The target was a lumazine-binding protein from Flavobacterium.

Target sequence: MEQHEKIRNAVTEFIKAGDNSDTEKLSGILHPNFKNTQHGFFENKGVVIFDKQEYIALVAAKTFGGNPRTLEIVQLDHVGSIAMVKALLKSSKLSFTSFISLVMDENNEWTVIGNFPHITTVS

Starting nanobody (numbered sequentially along the chain): QVQLQESGGGLVQAGGSLRLSCAASGSTDNIIRMGWYRQAPGKEREFVAGIIYTGITSYADSVKGRFTISRDNAKNTVYLQMNSLKPEDTAVYYCAVLARSNDGEVLPYEAIPDYWGQGTQVTVSS

In silico complex, binder last:
Amino acid sequence: MEQHEKIRNAVTEFIKAGDNSDTEKLSGILHPNFKNTQHGFFENKGVVIFDKQEYIALVAAKTFGGNPRTLEIVQLDHVGSIAMVKALLKSSKLSFTSFISLVMDENNEWTVIGNFPHITTVS
Amino acid sequence: QVQLQESGGGLVQAGGSLRLSCAASGSTDNIIRMGWYRQAPGKEREFVAGIIYTGITSYADSVKGRFTISRDNAKNTVYLQMNSLKPEDTAVYYCAVLARSNDGEVLPYEAIPDYWGQGTQVTVSS
């Protein structure tokens, strides 16, 4: 299978797992060293970083995810065992411009190791 | 509907400590986040500290390092340990709760608490 298609599939599965609150699937696609980095979280206006366990907990609580989002991959850069995807996502209330980083693991499977969203409300 | 009961306020000298408590009752299954806000005379209500039910905390810059928010998983109760108190900390402290909406989507950037306690006075004398 073409590596670009595998990368797109990994991103799609990452987004679907969050949208469906499927924390077991999410745990399987996230690299152990996964970080979600964002500006702002509730009253905190600065940079906030969540590790894999924290991110999964936020999805379990439906603080993140839990609603369907449209996904458009607008850029995909792949070099060897690393990749970066720029994605546009939209839910009923939120709009995302996200940089999603991936690495190939020891089993030649693409894992999501970083999510860097810019989040705005749809008004 | 959620009911909030604050306690632990009072008068304390600068440099002292107080521990505030807030117990939530009623429809508590939908609580996403509990937190503390404060309002000094003539000022706007401001955020102090918050905790989501998974344990992630946040603090206003003015209290970071001096205040600690924690929760009791079994009792739907949050605590605010306030150390090294300053006269500028004098305010009415309100417990507040954000509940999950029916559609399951929380708006972190615009999250306004759904339920508020009656407040407890904290006065720090110089």

All structures and binding outcomes below came from a predictive model, and none was measured.

## Candidate 1: Pro108Leu

Pro108Leu changed the binder's CDR3. The starting design had no reliable pose, so the proline had no assignable contacts. By the model's reckoning, the variant bound about as well as the start. Its placement was also uncertain, and the start remained the baseline.

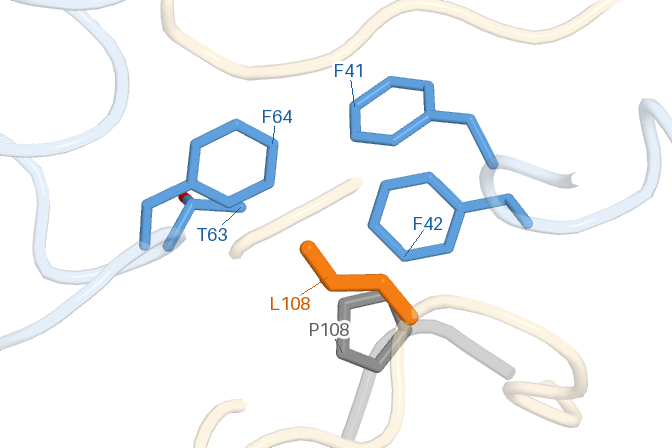
Pro108Leu near target Phe41, Phe42, Thr63 and Phe64, with the old side chain gray, the new one orange and target residues blue. The close-ups each come from a single predicted structure, whose polar contacts are dashed; the text goes by what most predictions agree on, which may be fewer bonds.

## Candidate 2: Val106Leu

Val106Leu lengthened a CDR3 side chain whose partners were likewise unknown. The binder's predicted hold on the target was essentially unchanged. There was still no trustworthy pose to interpret, and the mutation was dropped.

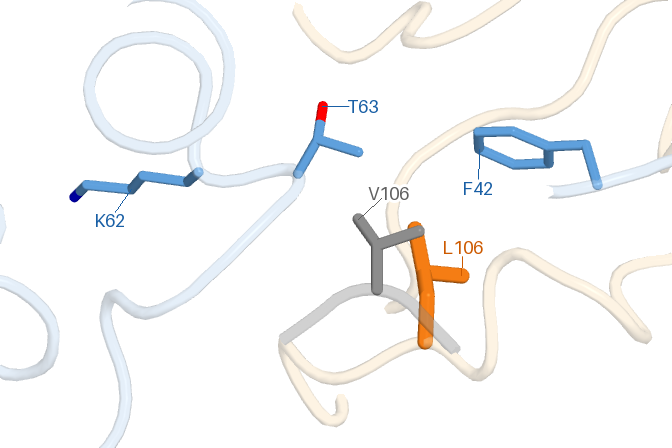
Val106Leu near target Phe42, Lys62 and Thr63.

## Candidate 3: Leu107Asn

Leu107Asn put a polar amide in place of a CDR3 leucine, again without established contacts. The binding outlook was likely positive, and this became the baseline. A definite pose emerged, with Asn107 against target Leu94. That contact hardly explains the gain, though asparagine may have favored a loop shape that fitted the target.

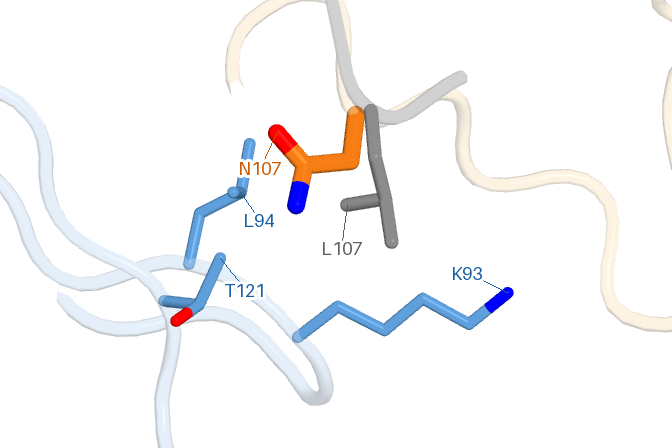
Leu107Asn near target Lys93, Leu94 and Thr121.

## Candidate 4: Thr54Leu/Gly104His/Glu105Gln/Pro108Tyr

In CDR2, Thr54 grazed target Ala57 and Leu58. In CDR3, Gly104 brushed target Asn67, while Glu105 lay against Asn67, Lys93 and Leu94 and hydrogen-bonded to Ser91, Ser92 and the Lys93 backbone. Pro108 rested on target Phe41 and Phe42, with a backbone-to-backbone hydrogen bond to Phe42.

Following these mutations, the modelled complex was about equally stable, and the baseline stood. Leu54 packed more fully, His104 met target Lys93, Tyr108 added target Phe64 and Ile119, and binder Arg100 bonded to the target's Gly66 backbone. However, Gln105 kept only its hydrogen bond to Ser91, and binder Tyr37, Asp103 and Glu110 lost polar links to target Glu43, Lys93 and Thr121, respectively. The gains and losses may have cancelled.

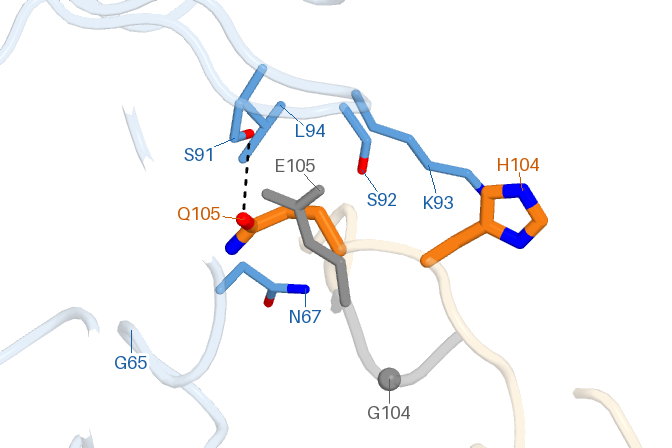
Glu105Gln and Gly104His near target Asn67, Ser91, Ser92, Lys93 and Leu94.

## Candidate 5: Pro108Val

Pro108Val replaced only the proline that lay on target Phe41 and Phe42. The model expected no real change in binding, so the baseline kept proline. Valine reproduced both the packing and the backbone bond to Phe42, suggesting that the proline ring was not essential.

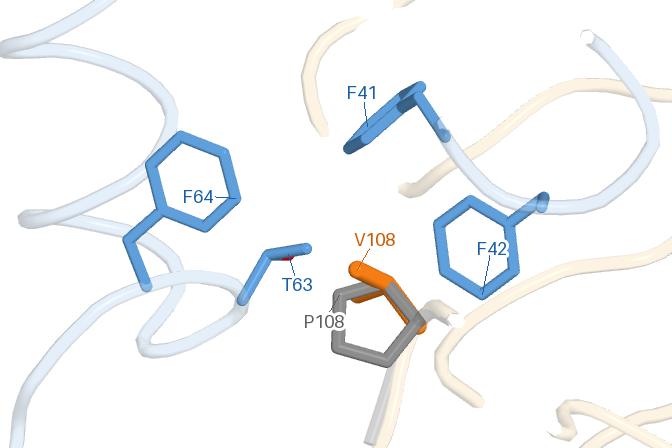
Pro108Val near target Phe41, Phe42, Thr63 and Phe64.

## Candidate 6: Ser101Asp/Asn107Trp/Pro108Asp

These CDR3 mutations replaced Ser101, which skimmed target Lys93, Asn107, which sat on Leu94, and Pro108, on the phenylalanine pair. Together they made for a worse predicted binder and were discarded. The pose became unreliable. A charge against aromatic rings or a bulky indole at 107 could have been responsible, but neither was tested alone.

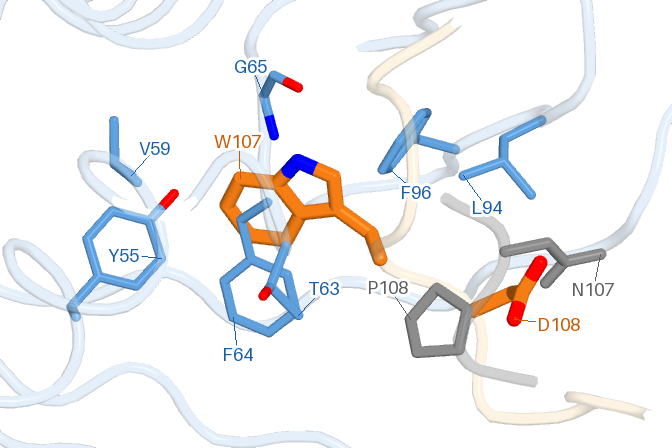
Asn107Trp and Pro108Asp, laid onto the earlier design's pose, near target Thr63, Phe64, Leu94 and Phe96.

## Candidate 7: Tyr53Phe/Ile56Ala/Glu105Asp

In CDR2, Tyr53 leaned on target Ala61 and Ile56 on Phe50, while Glu105 in CDR3 held the target's Ser91–Lys93 loop. The model judged the variant a weaker binder than the baseline, which was retained. No dependable pose remained. Alanine may have given up hydrophobic contact, and aspartate may have been too short for the glutamate's hydrogen bonds, but the effects could not be separated.

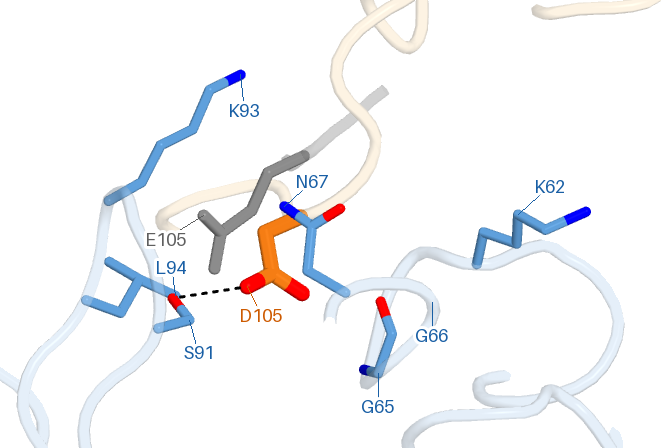
Glu105Asp near target Asn67, Ser91, Lys93 and Leu94.

## Candidate 8: Arg33Glu/Tyr53Trp/Leu98Trp/Asp103Arg

Arg33 in CDR1 lay on target Phe42 and formed a salt bridge with Glu43, and Tyr53 touched target Ala61. In CDR3, Leu98 contacted target Phe42 and Asp103 paired with Lys93.

The variant's computed hold was about the same, and it was not kept. Both charge reversals removed salt bridges, leaving only glancing contacts. Meanwhile, Trp53 settled on target Ala57 and Leu58, Trp98 covered Phe42 and Glu43, and binder Ser58 reached target Asn44. Either the added packing compensated, or those salt bridges had contributed little.

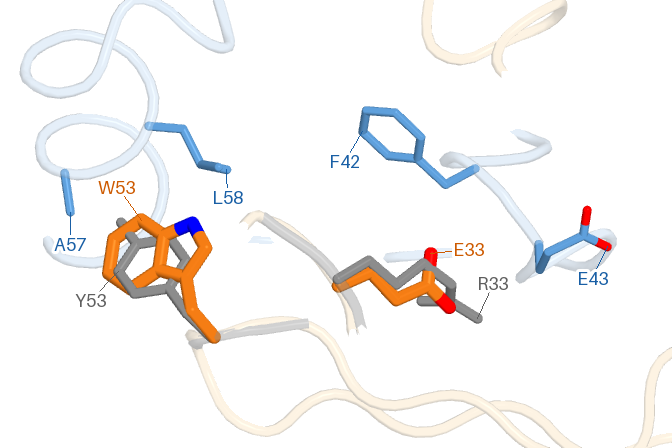
Tyr53Trp and Arg33Glu, with the old binder laid onto the new pose, near target Phe42, Glu43, Ala57 and Leu58.

## Candidate 9: Tyr53Phe

Tyr53Phe removed the hydroxyl from the CDR2 ring beside target Ala61. The outlook for binding was likely neutral, and the baseline stayed. Phe53 made no persistent target contact, so this position seemed to contribute little. That also pointed to Ile56Ala, Glu105Asp or both as the likelier trouble in candidate 7.

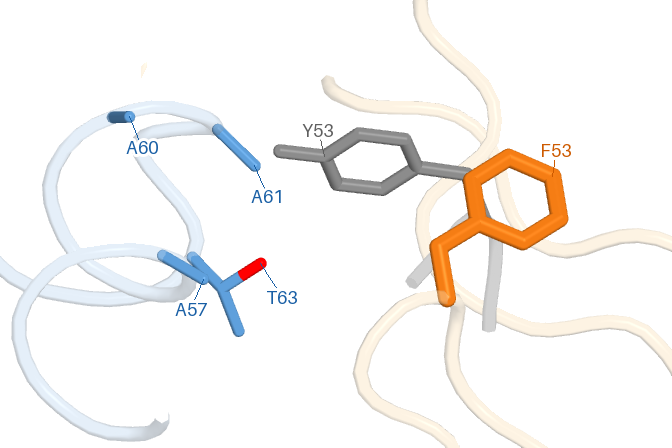
Tyr53Phe near target Ala57, Ala60, Ala61 and Thr63.

## Candidate 10: Val106Pro/Asn107Tyr/Tyr109Leu

In CDR3, Val106 lightly touched target Phe42, Lys62, Thr63 and Leu94, and Asn107 rested on Leu94. Tyr109 hydrogen-bonded to target Gln38 and lay against Gly40 and Ile119.

With these mutations the complex was predicted to be less stable, and they were set aside. The model no longer settled on a pose. Proline may have constrained the loop, and leucine could not replace the tyrosine's hydrogen bond. This was also another loss involving an aromatic at 107, again alongside other changes.

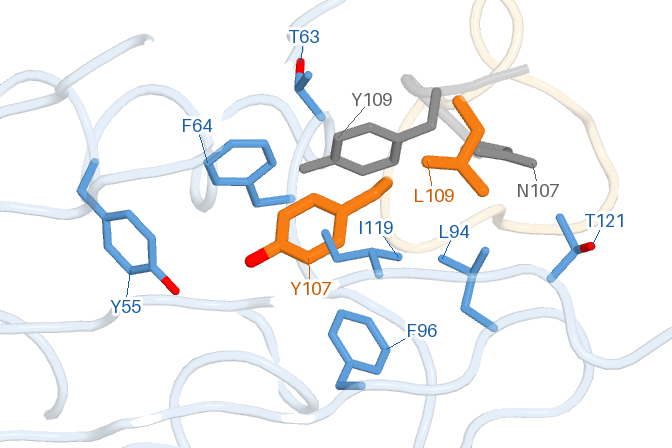
Asn107Tyr and Tyr109Leu near target Phe64, Leu94, Phe96 and Ile119.

## Candidate 11: Tyr109Gln

Tyr109Gln swapped an amide for the ring that contacted target Gln38, Gly40 and Ile119. The predicted result was an improvement in binding, and the mutation joined the baseline.

Gln109 packed against target Gln38 and Ile119 and hydrogen-bonded to the backbone of Pro117 and Ile119. Binder Asn107 also gained packing and a hydrogen bond to the Ile119 backbone, while Pro108 traded target Phe41 for Phe64. An amide can both donate and accept hydrogen bonds, which probably suited the available backbone groups of this target strand.

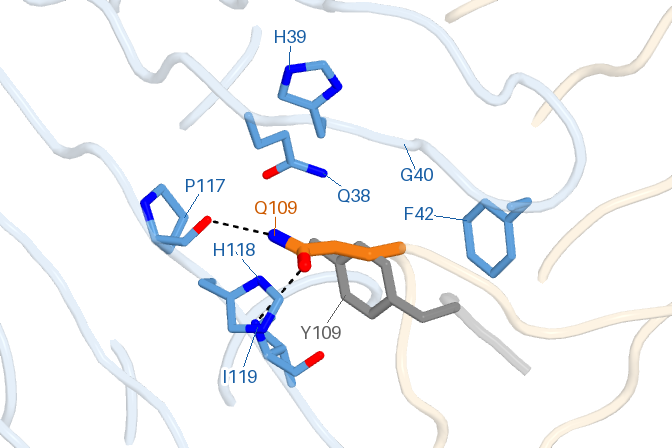
Tyr109Gln near target Gln38, Gly40, Pro117, His118 and Ile119.

## Candidate 12: Ala111Tyr

Ala111Tyr enlarged a small CDR3 residue that sat on target Phe42. It made for a worse binder in the model, so alanine stayed. Tyr111 kept Phe42 and added packing and a hydrogen bond with target Glu43. Elsewhere, binder Ile56 lost target Glu54, and Pro108 gained Phe41 but lost Ile119. The larger ring may have shifted the binder enough to outweigh its own new contacts.

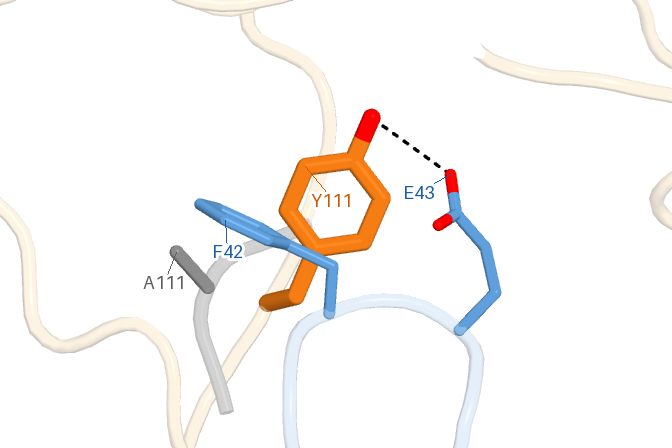
Ala111Tyr near target Phe42 and Glu43.

## Candidate 13: Gln109Gly

Gln109Gly removed the side chain bonded to the backbone of target Pro117 and Ile119. By the model's estimate, the variant bound more weakly than the baseline, which kept glutamine. Gly109 only brushed target Gly40, Phe41, Phe42 and Lys45, and binder Pro108 slipped from Ile119 toward Phe41. A new hydrogen bond from binder Arg100 to target Asn67 apparently did not compensate, supporting the idea that Gln109 anchored the loop.

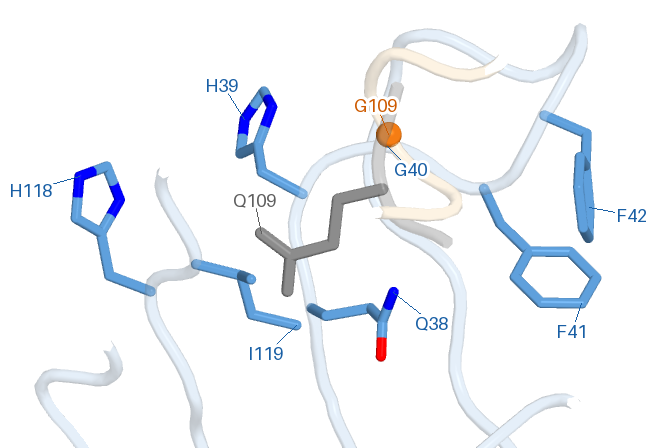
Gln109Gly near target Gln38, Gly40, Phe41, Phe42 and Ile119.

## Candidate 14: Leu98Val

Leu98Val shortened a residue at the base of CDR3 that contacted target Phe42. The predicted hold became much stronger, and this was the new baseline. Val98 touched the same phenylalanine, so the contacts did not explain the gain. The β-branched valine may have steadied the loop's base. Simple relief of crowding was less convincing, since tryptophan had been tolerated here among the mutations of candidate 8.

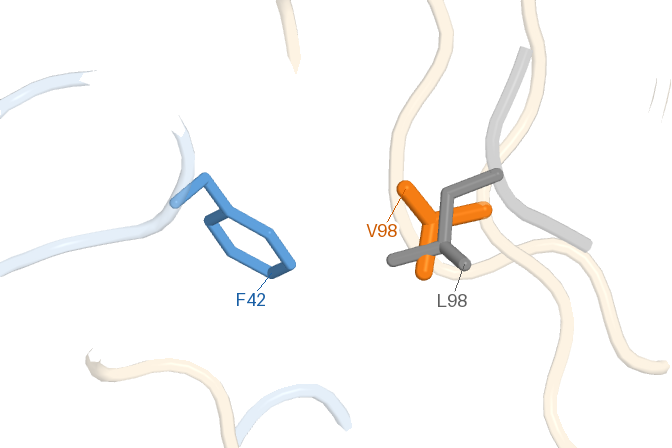
Leu98Val beside target Phe42.

## Candidate 15: Arg33Trp/Tyr53Ser/Ser58Asn/Pro108Val

Arg33 still lay on target Phe42 and paired with Glu43. In CDR2, Tyr53 touched target Ala61 and bonded to the Ala60 backbone, while Ser58 grazed Glu43. Pro108 contacted target Phe42, Phe64 and Ile119 and retained its backbone bond.

The binding outlook was likely positive, and all four mutations were carried forward. Trp33 packed across target Phe42 and Glu43, and Asn58 bonded to the Glu43 backbone and touched Asn44. Val108 met target Phe41, Phe42 and Phe64 with the backbone bond intact. Framework Tyr37 gained packing and a hydrogen bond with target Glu43, and binder Ile52 moved from target Leu58 to Phe41.

In exchange, Ser53 only skimmed target Ala61 and Thr63, and binder Thr54 lost Ala61 and its bond to the Ala57 backbone. A closer fit around target Phe41–Asn44 plausibly outweighed the lost salt bridge and helix contacts, though no single mutation could be credited.

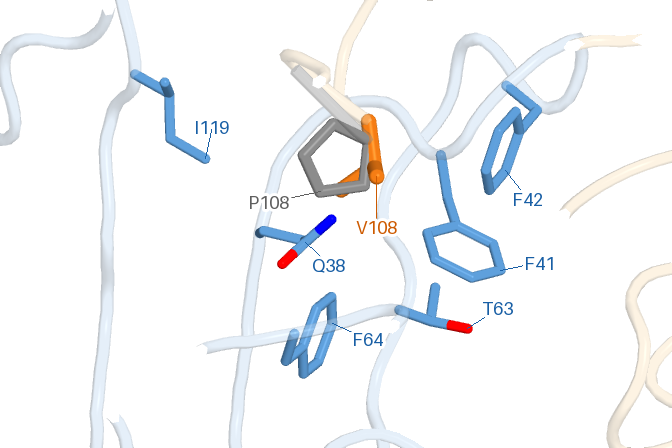
Pro108Val near target Phe41, Phe42, Phe64 and Ile119.

## Candidate 16: Ile52Val/Thr54Val/Glu110Arg

In CDR2, Ile52 rested on target Phe41 and Phe42, and Thr54 lightly touched Ala57, Leu58 and Ala61. Glu110 in CDR3 just reached target Thr121.

Following these mutations, the computed complex was more stable, and they were kept. Val52 retained both phenylalanines, Val54 packed against target Ala57 and Leu58, and Arg110 had no lasting target contact. Exchanging a hydroxyl for a methyl at 54 probably suited the nonpolar helix surface, although that change was not isolated.

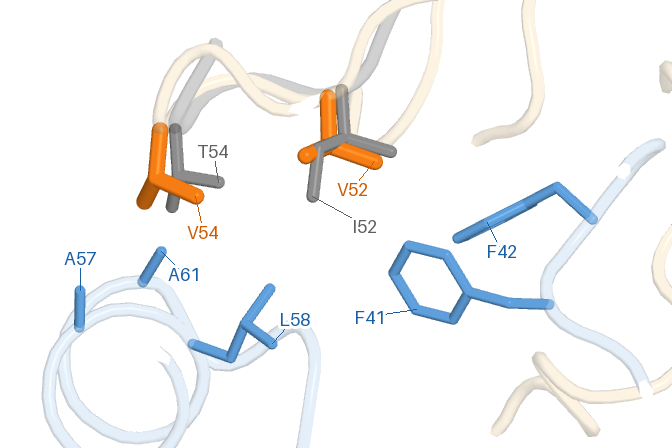
Ile52Val and Thr54Val near target Phe41, Phe42, Ala57, Leu58 and Ala61.

## What the predictions favored

Candidate 16 was the best overall, with a confidently modelled interface and far better predicted binding than the start. It carried Arg33Trp/Ile52Val/Tyr53Ser/Thr54Val/Ser58Asn/Leu98Val/Leu107Asn/Pro108Val/Tyr109Gln/Glu110Arg.

Final sequence: QVQLQESGGGLVQAGGSLRLSCAASGSTDNIIWMGWYRQAPGKEREFVAGIVSVGITNYADSVKGRFTISRDNAKNTVYLQMNSLKPEDTAVYYCAVVARSNDGEVNVQRAIPDYWGQGTQVTVSS

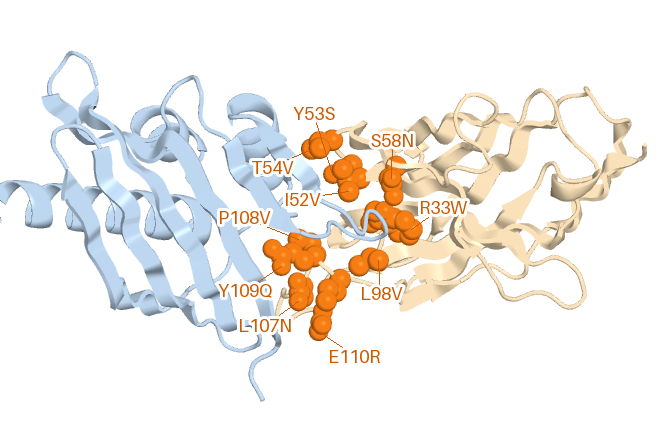
The final complex, with the target pale blue, the binder pale orange and side chains that differ from the start as orange spheres.

The predictions favored a hydrophobic enclosure for target Phe42, formed by binder Ile32, Trp33, Val52, Val98, Val108 and Ala111. Most of these were compact, with valine at 98 giving a large gain by itself, and position 108 added a backbone hydrogen bond. Binder Val54 and Ile56 extended the nonpolar contact to target Ala57, Leu58 and Phe50.

Around that core, the model favored well-placed hydrogen bonds. Amides at binder 107 and 109 engaged the target backbone at Pro117 and Ile119, Glu105 held the Ser91–Lys93 loop, and Arg100 reached the Lys62 backbone. Target Glu43 needed no salt bridge, being met by hydrogen bonds from binder Tyr37 and Asn58 and packing from Trp33 and Phe47.

The clearest things to avoid were tyrosine at binder 111 and removal of the side chain at 109. Aromatics at 107, aspartate at 105 or 108, alanine at 56, proline at 106 and leucine at 109 were also suspect, but each was seen only in a combination that lowered predicted binding.